# Designing a nanobody against a DUF1499 protein

The target is a DUF1499 domain-containing protein from Alphaproteobacteria: MTDFLDFQTLKRPPKPNTALIAPEGFTPLEAPDAAPPVLPFPPAETFARLISLIESRRDWKLVAADGATGRLRFIAVTKLLRFKDDIDVTILPVDGAPGHSTFAAYSRSRVGYSDLGTNRKRLDGLSAALSLP

The starting nanobody is: EVQLLESGGGLVQPGGSLRLSCAASGFTISDYATYWVRQAPGKGPEWVSTISKRLSSSYYADSVKGRFTISRDNSKNTLYLQMNSLRAEDTAVYYCAKPPDTDSPFFFVYRGQGTLVTVSS

The target site comprises a helix face from Ala44 to Ser56, a loop carrying Arg57 and Arg58, a strand from Leu62 to Ala65, and nearby Gly67, Lys79 and Leu132. Numbering is sequential along each chain and follows no antibody scheme. All structures and outcomes here are computed, not measured.

## Step 1

Q: What happens on changing binder lysine 53 to aspartate in CDR2?

A: Predicted binding is weaker. Lys53 packs against and hydrogen-bonds to target Glu55, whereas aspartate holds no contact, although other binder residues gain hydrogen bonds. The two acids probably repel.

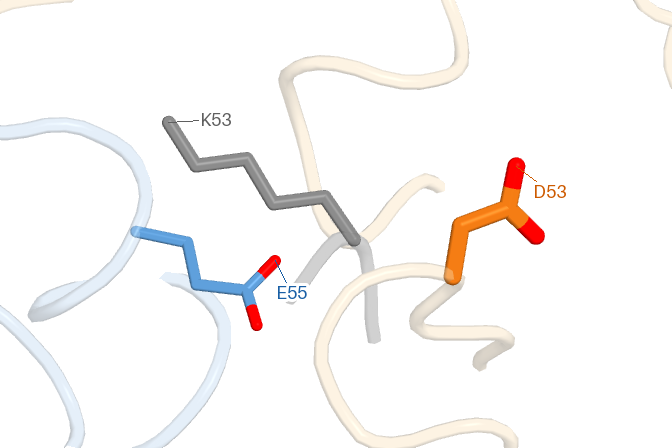
Lysine 53 to aspartate beside target Glu55, with the old side chain gray, the new orange and the target blue. These views use one predicted model apiece and draw its polar contacts as dashes; the text follows the consensus of the predictions, so the two can differ.

## Step 2

Q: How does the binder fare with lysine 53 to proline, arginine 54 to lysine and phenylalanine 106 to histidine?

A: It is far inferior by the score. The original CDR2 pair supplies hydrogen bonds to target Glu55 and Leu62, while the variant cannot be placed reliably. Proline may distort the loop, but its effect is not isolated.

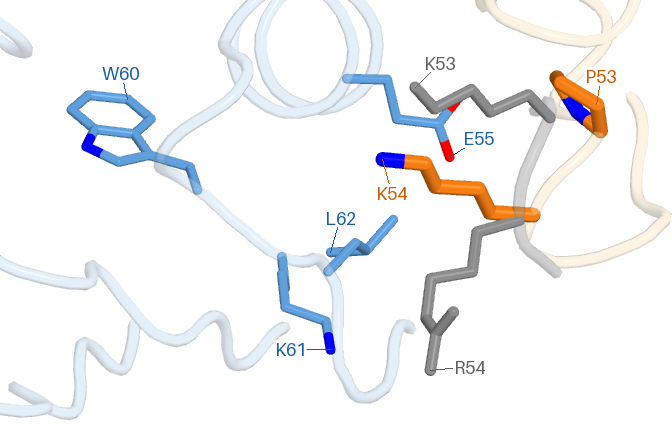
Arginine 54 to lysine and lysine 53 to proline, near target Glu55, Lys61 and Leu62.

## Step 3

Q: What about binder phenylalanine 106 to aspartate in CDR3?

A: This is predicted to destabilize the complex. Phenylalanine only grazes target Leu132, and aspartate finds no lasting partner. So small a loss, with packing gained elsewhere, leaves the result unexplained.

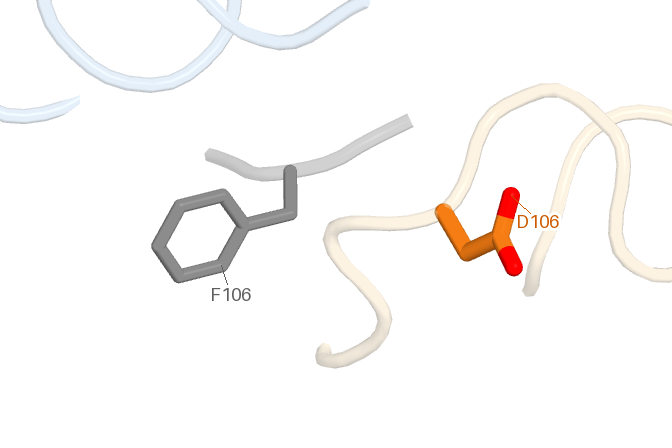
Phenylalanine 106 to aspartate, with the old binder overlaid on the new pose and no target residue close enough to draw.

## Step 4

Q: Does changing binder leucine 55 to isoleucine in CDR2 matter?

A: Yes, predicted binding is weaker. Leucine rests on target Leu62 and Ala64; isoleucine loses both, and binder Phe107 leaves target Ser52. Branching nearer the backbone may fit this hydrophobic patch poorly.

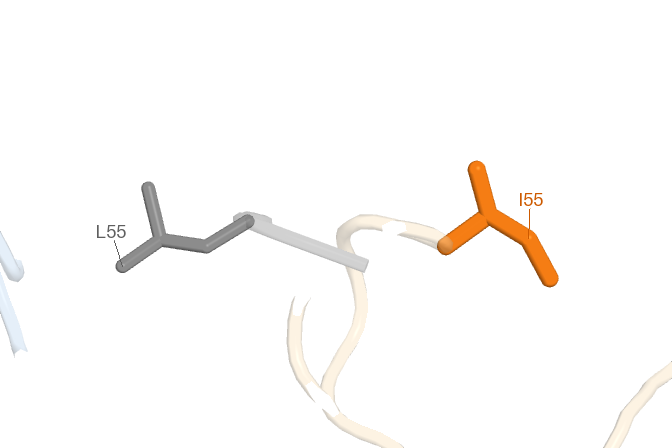
Leucine 55 to isoleucine, with the old binder overlaid on the new pose and no target residue within drawing range.

## Step 5

Q: What follows from binder tyrosine 35 to phenylalanine, aspartate 103 to leucine and phenylalanine 107 to isoleucine?

A: The variant is inferior by the score, so the starting design remains the current lead. In CDR3, Leu103 gains packing against target Leu53, Arg57 and Trp60, but position 107 loses target Arg49 and Ser52. Position 35 stays peripheral. The loss may outweigh the gain.

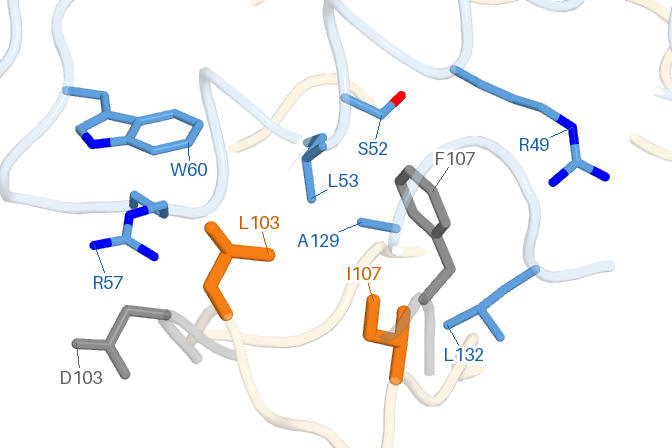
Phenylalanine 107 to isoleucine and aspartate 103 to leucine, near target Arg49, Ser52, Leu53, Arg57 and Trp60.

## Step 6

Q: What about binder arginine 54 to serine, proline 99 to tyrosine and serine 104 to alanine?

A: Predicted binding is stronger, and all three substitutions enter the current lead. In CDR3, Tyr99 lies against target Ser52 and Leu53, on a helix that proline only skimmed. Ser54 gives up arginine's contacts but removes a positive charge near target Lys61. Position 104 stays unengaged, and binder Phe107 loses its packing. Aromatic packing and reduced repulsion may both contribute.

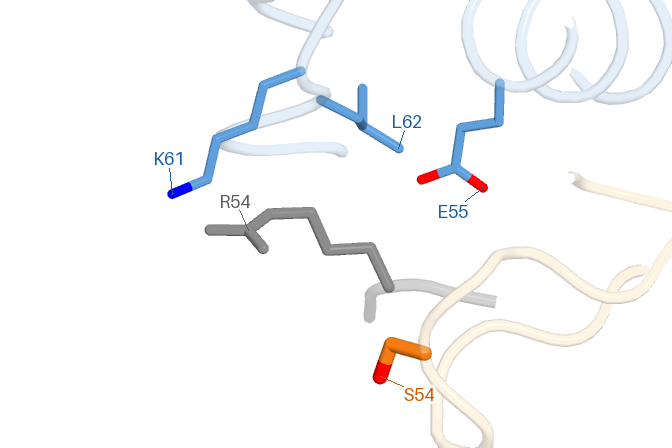
Arginine 54 to serine, near target Glu55, Lys61 and Leu62.

## Step 7

Q: How do binder alanine 33 to leucine, lysine 53 to arginine and aspartate 101 to leucine fare?

A: They are predicted to destabilize the complex greatly. In CDR1, Leu33 loses alanine's packing and backbone hydrogen bond with target Glu55. Leu101 forfeits a salt bridge to target Arg57, while Arg53 keeps lysine's contacts. Either loss could matter.

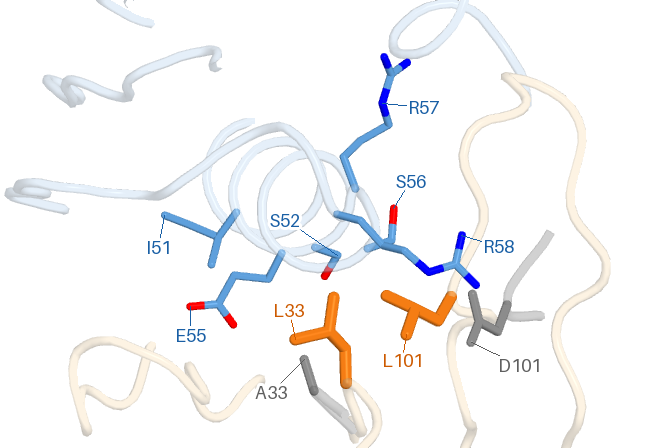
Aspartate 101 to leucine and alanine 33 to leucine near target Ser52, Glu55 and Arg57, with the old binder overlaid on the new pose.

## Step 8

Q: What happens with binder aspartate 31 to isoleucine, tyrosine 35 to arginine and tyrosine 99 to phenylalanine?

A: Predicted binding is much weaker. Previously, Tyr99 sits against the target helix and the two CDR1 residues brush it. The variant has no dependable pose, so the cause stays open.

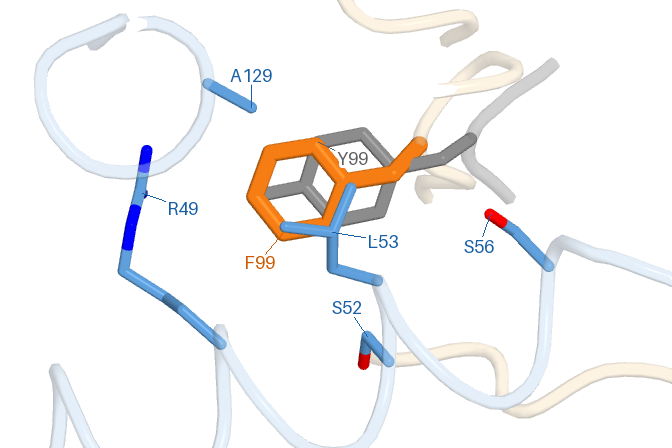
Tyrosine 99 to phenylalanine, near target Ser52, Leu53 and Ser56.

## Step 9

Q: What does binder alanine 33 to glutamate do alone?

A: The result is far inferior by the score. Alanine nestles against target Ser52 and Glu55, whereas the variant's placement is uncertain. A longer, acidic side chain probably crowds the helix and repels Glu55.

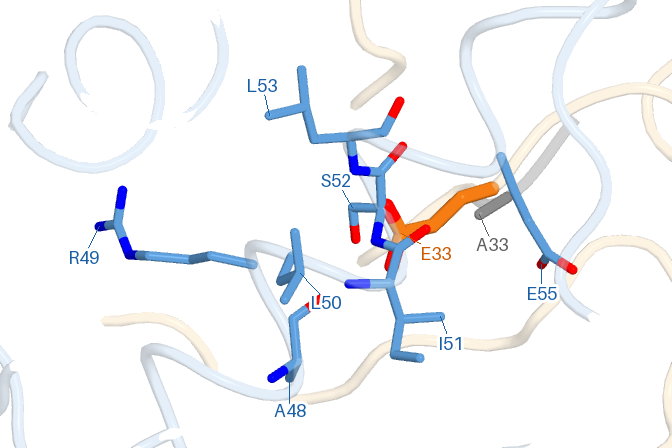
Alanine 33 to glutamate near target Ile51, Ser52 and Glu55, with the variant overlaid on the earlier pose.

## Step 10

Q: And binder tyrosine 32 to histidine, alanine 33 to tyrosine and aspartate 103 to tyrosine?

A: Predicted binding is much weaker. In the current lead, Tyr32 meets target Ser56 and Arg58, and Asp103 is peripheral; the variant yields no trustworthy arrangement. Crowding at position 33 would agree with steps 7 and 9, though it is not isolated here.

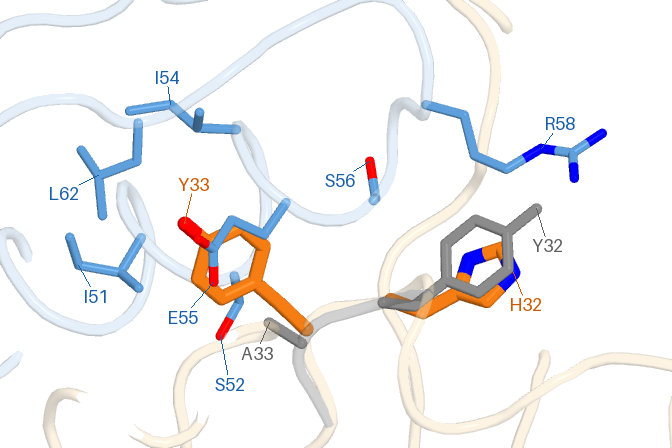
Alanine 33 to tyrosine and tyrosine 32 to histidine near target Ser52, Glu55, Ser56 and Arg58, with the variant overlaid on the earlier pose.

## Step 11

Q: What comes of binder tyrosine 32 to arginine, proline 100 to threonine and aspartate 101 to tyrosine?

A: The variant is comparable by the score and is not kept. Positions 32 and 100 loosen their hold on target Ser56. Tyr101 replaces the salt bridge to target Arg57 with a hydrogen bond and packing, and binder Phe107 gains contacts. These changes may cancel.

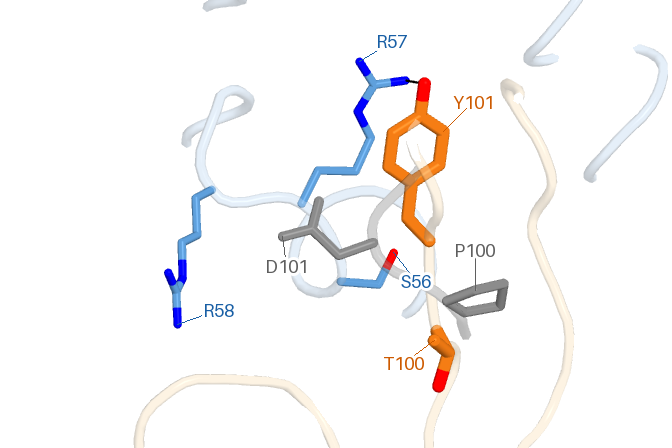
Aspartate 101 to tyrosine and proline 100 to threonine, near target Ser56, Arg57 and Arg58.

## Step 12

Q: How about binder tyrosine 32 to histidine, serine 54 to leucine and tyrosine 99 to proline?

A: Together they are predicted to destabilize the complex greatly. His32 loses target Ser56 and Arg58, and Pro99 meets target Ser56 instead of Ser52 and Leu53. Leu54 gains a backbone hydrogen bond to target Glu55. Losing aromatic packing plausibly dominates.

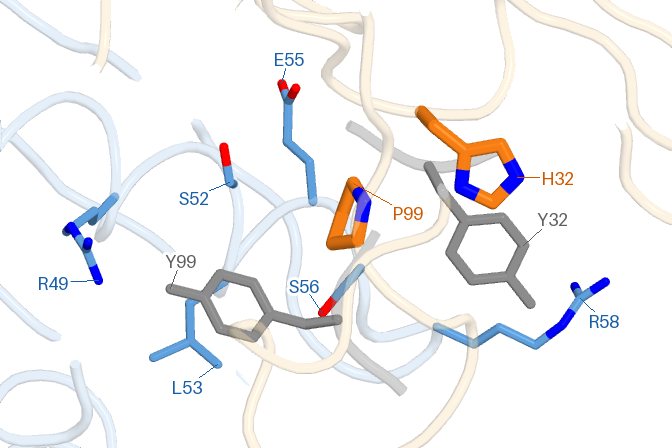
Tyrosine 99 to proline and tyrosine 32 to histidine, near target Ser52, Leu53, Ser56 and Arg58.

## Step 13

Q: What is the effect of binder serine 52 to asparagine in CDR2?

A: Predicted binding is much weaker. Serine lightly touches target Ile51 and Glu55, while asparagine presses against both. Added contact does not explain the drop, though a larger polar group may be costly to bury.

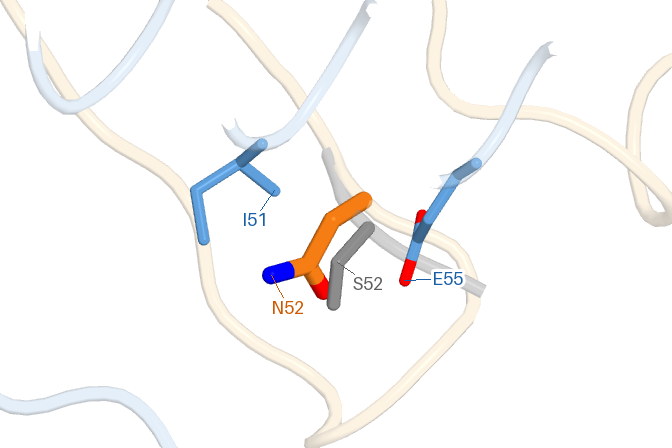
Binder serine 52 to asparagine, near target Ile51 and Glu55.

## Step 14

Q: Does binder aspartate 103 to glutamine make a difference?

A: Predicted binding is about unchanged, and the current lead stays. Aspartate skims target Arg57 and Lys79; glutamine leans on Arg57 and hydrogen-bonds to target Asp59. That bond may merely replace one with water.

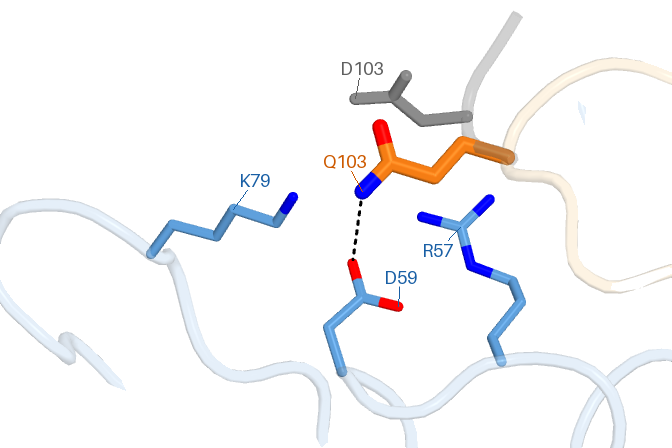
Aspartate 103 to glutamine, near target Arg57, Asp59 and Lys79.

## Step 15

Q: What happens with binder lysine 53 to glycine?

A: The variant is superior by the score and becomes the current lead. Glycine loses lysine's packing but keeps the backbone hydrogen bond to target Glu55. Binder Ala33, Thr50 and Asp103 gain contacts with target Glu55, Ala48 and Arg57 respectively, while binder Tyr32 and Pro100 lose theirs with target Ser56. Removing the side chain may let the loops settle differently.

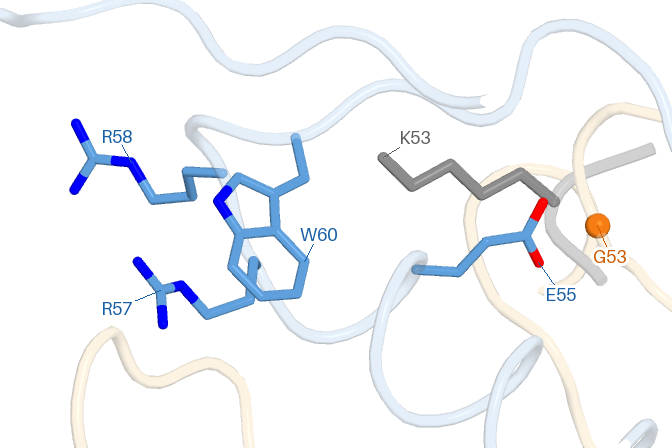
Lysine 53 to glycine, with target Glu55, Arg57, Arg58 and Trp60.

## Step 16

Q: What about binder tyrosine 32 to lysine?

A: It is level by the score and is not adopted. Tyrosine now only brushes target Glu55, whose backbone accepts a hydrogen bond from lysine. Binder Asp103 loses its backbone bond to target Arg57, perhaps offsetting the gain.

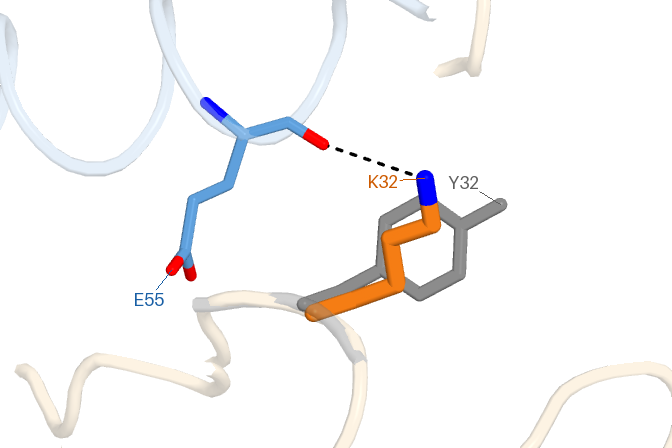
Tyrosine 32 to lysine, beside target Glu55.

## Step 17

Q: How does binder aspartate 103 to glutamate fare?

A: Predicted binding is about the same, so aspartate stays. Both acids lie against target Arg57 and form a salt bridge with target Lys79, which may explain the tie. Glutamate lacks the backbone hydrogen bond and approaches target Asp59, without evident cost.

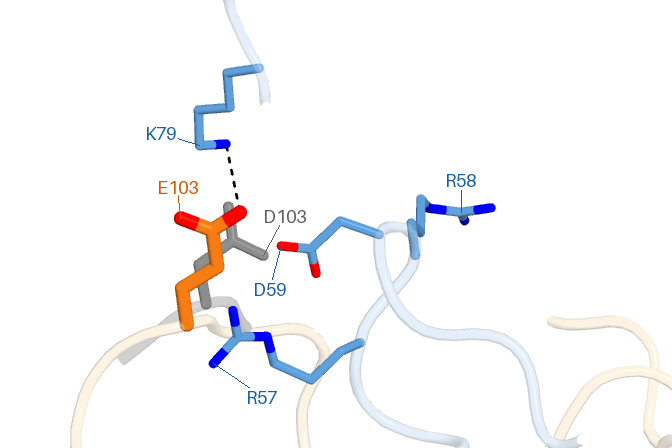
Aspartate 103 to glutamate, near target Arg57, Asp59 and Lys79.

## What this target wants

The best design carries arginine 54 to serine, proline 99 to tyrosine, serine 104 to alanine and lysine 53 to glycine. Its predicted binding is much stronger than the starting design's, and its interface is modelled with confidence.

Its sequence is: EVQLLESGGGLVQPGGSLRLSCAASGFTISDYATYWVRQAPGKGPEWVSTISGSLSSSYYADSVKGRFTISRDNSKNTLYLQMNSLRAEDTAVYYCAKYPDTDAPFFFVYRGQGTLVTVSS

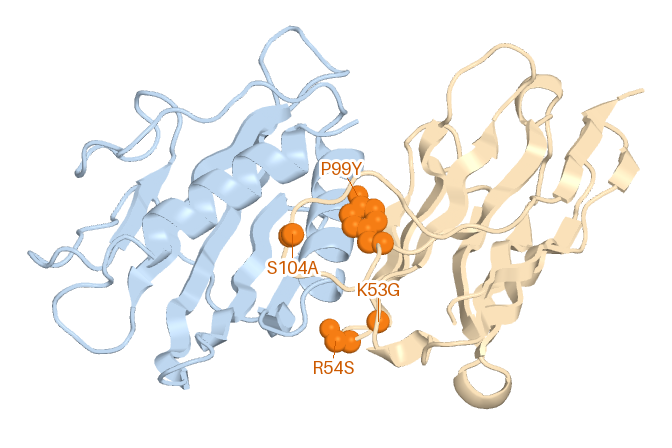
The final complex, with the target pale blue, the binder pale orange and the substituted side chains as orange spheres.

The predictions favor small binder residues around target Glu55: Ala33, Ser52, Gly53 and Ser54. All but Ser52 hydrogen-bond to it through their backbones, and Ser54 also uses its side chain.

They also favor hydrophobic packing around this center. Binder Leu55 covers the target strand, and Tyr99 lies on the helix, although its benefit is never isolated. Binder Trp47 and Tyr59, both unvaried, cover the helix's earlier turns. In CDR3, Asp101 meets target Arg58, Thr102 bonds to the backbone of target Ser56, and Asp103 pairs with target Lys79, though position 103 also tolerates glutamate or glutamine.

The predictions disfavor glutamate and probably any bulk at binder position 33, asparagine at 52, aspartate at 53 or 106, and isoleucine at 55. Close fit against the helix appears to matter more than simply adding contacts.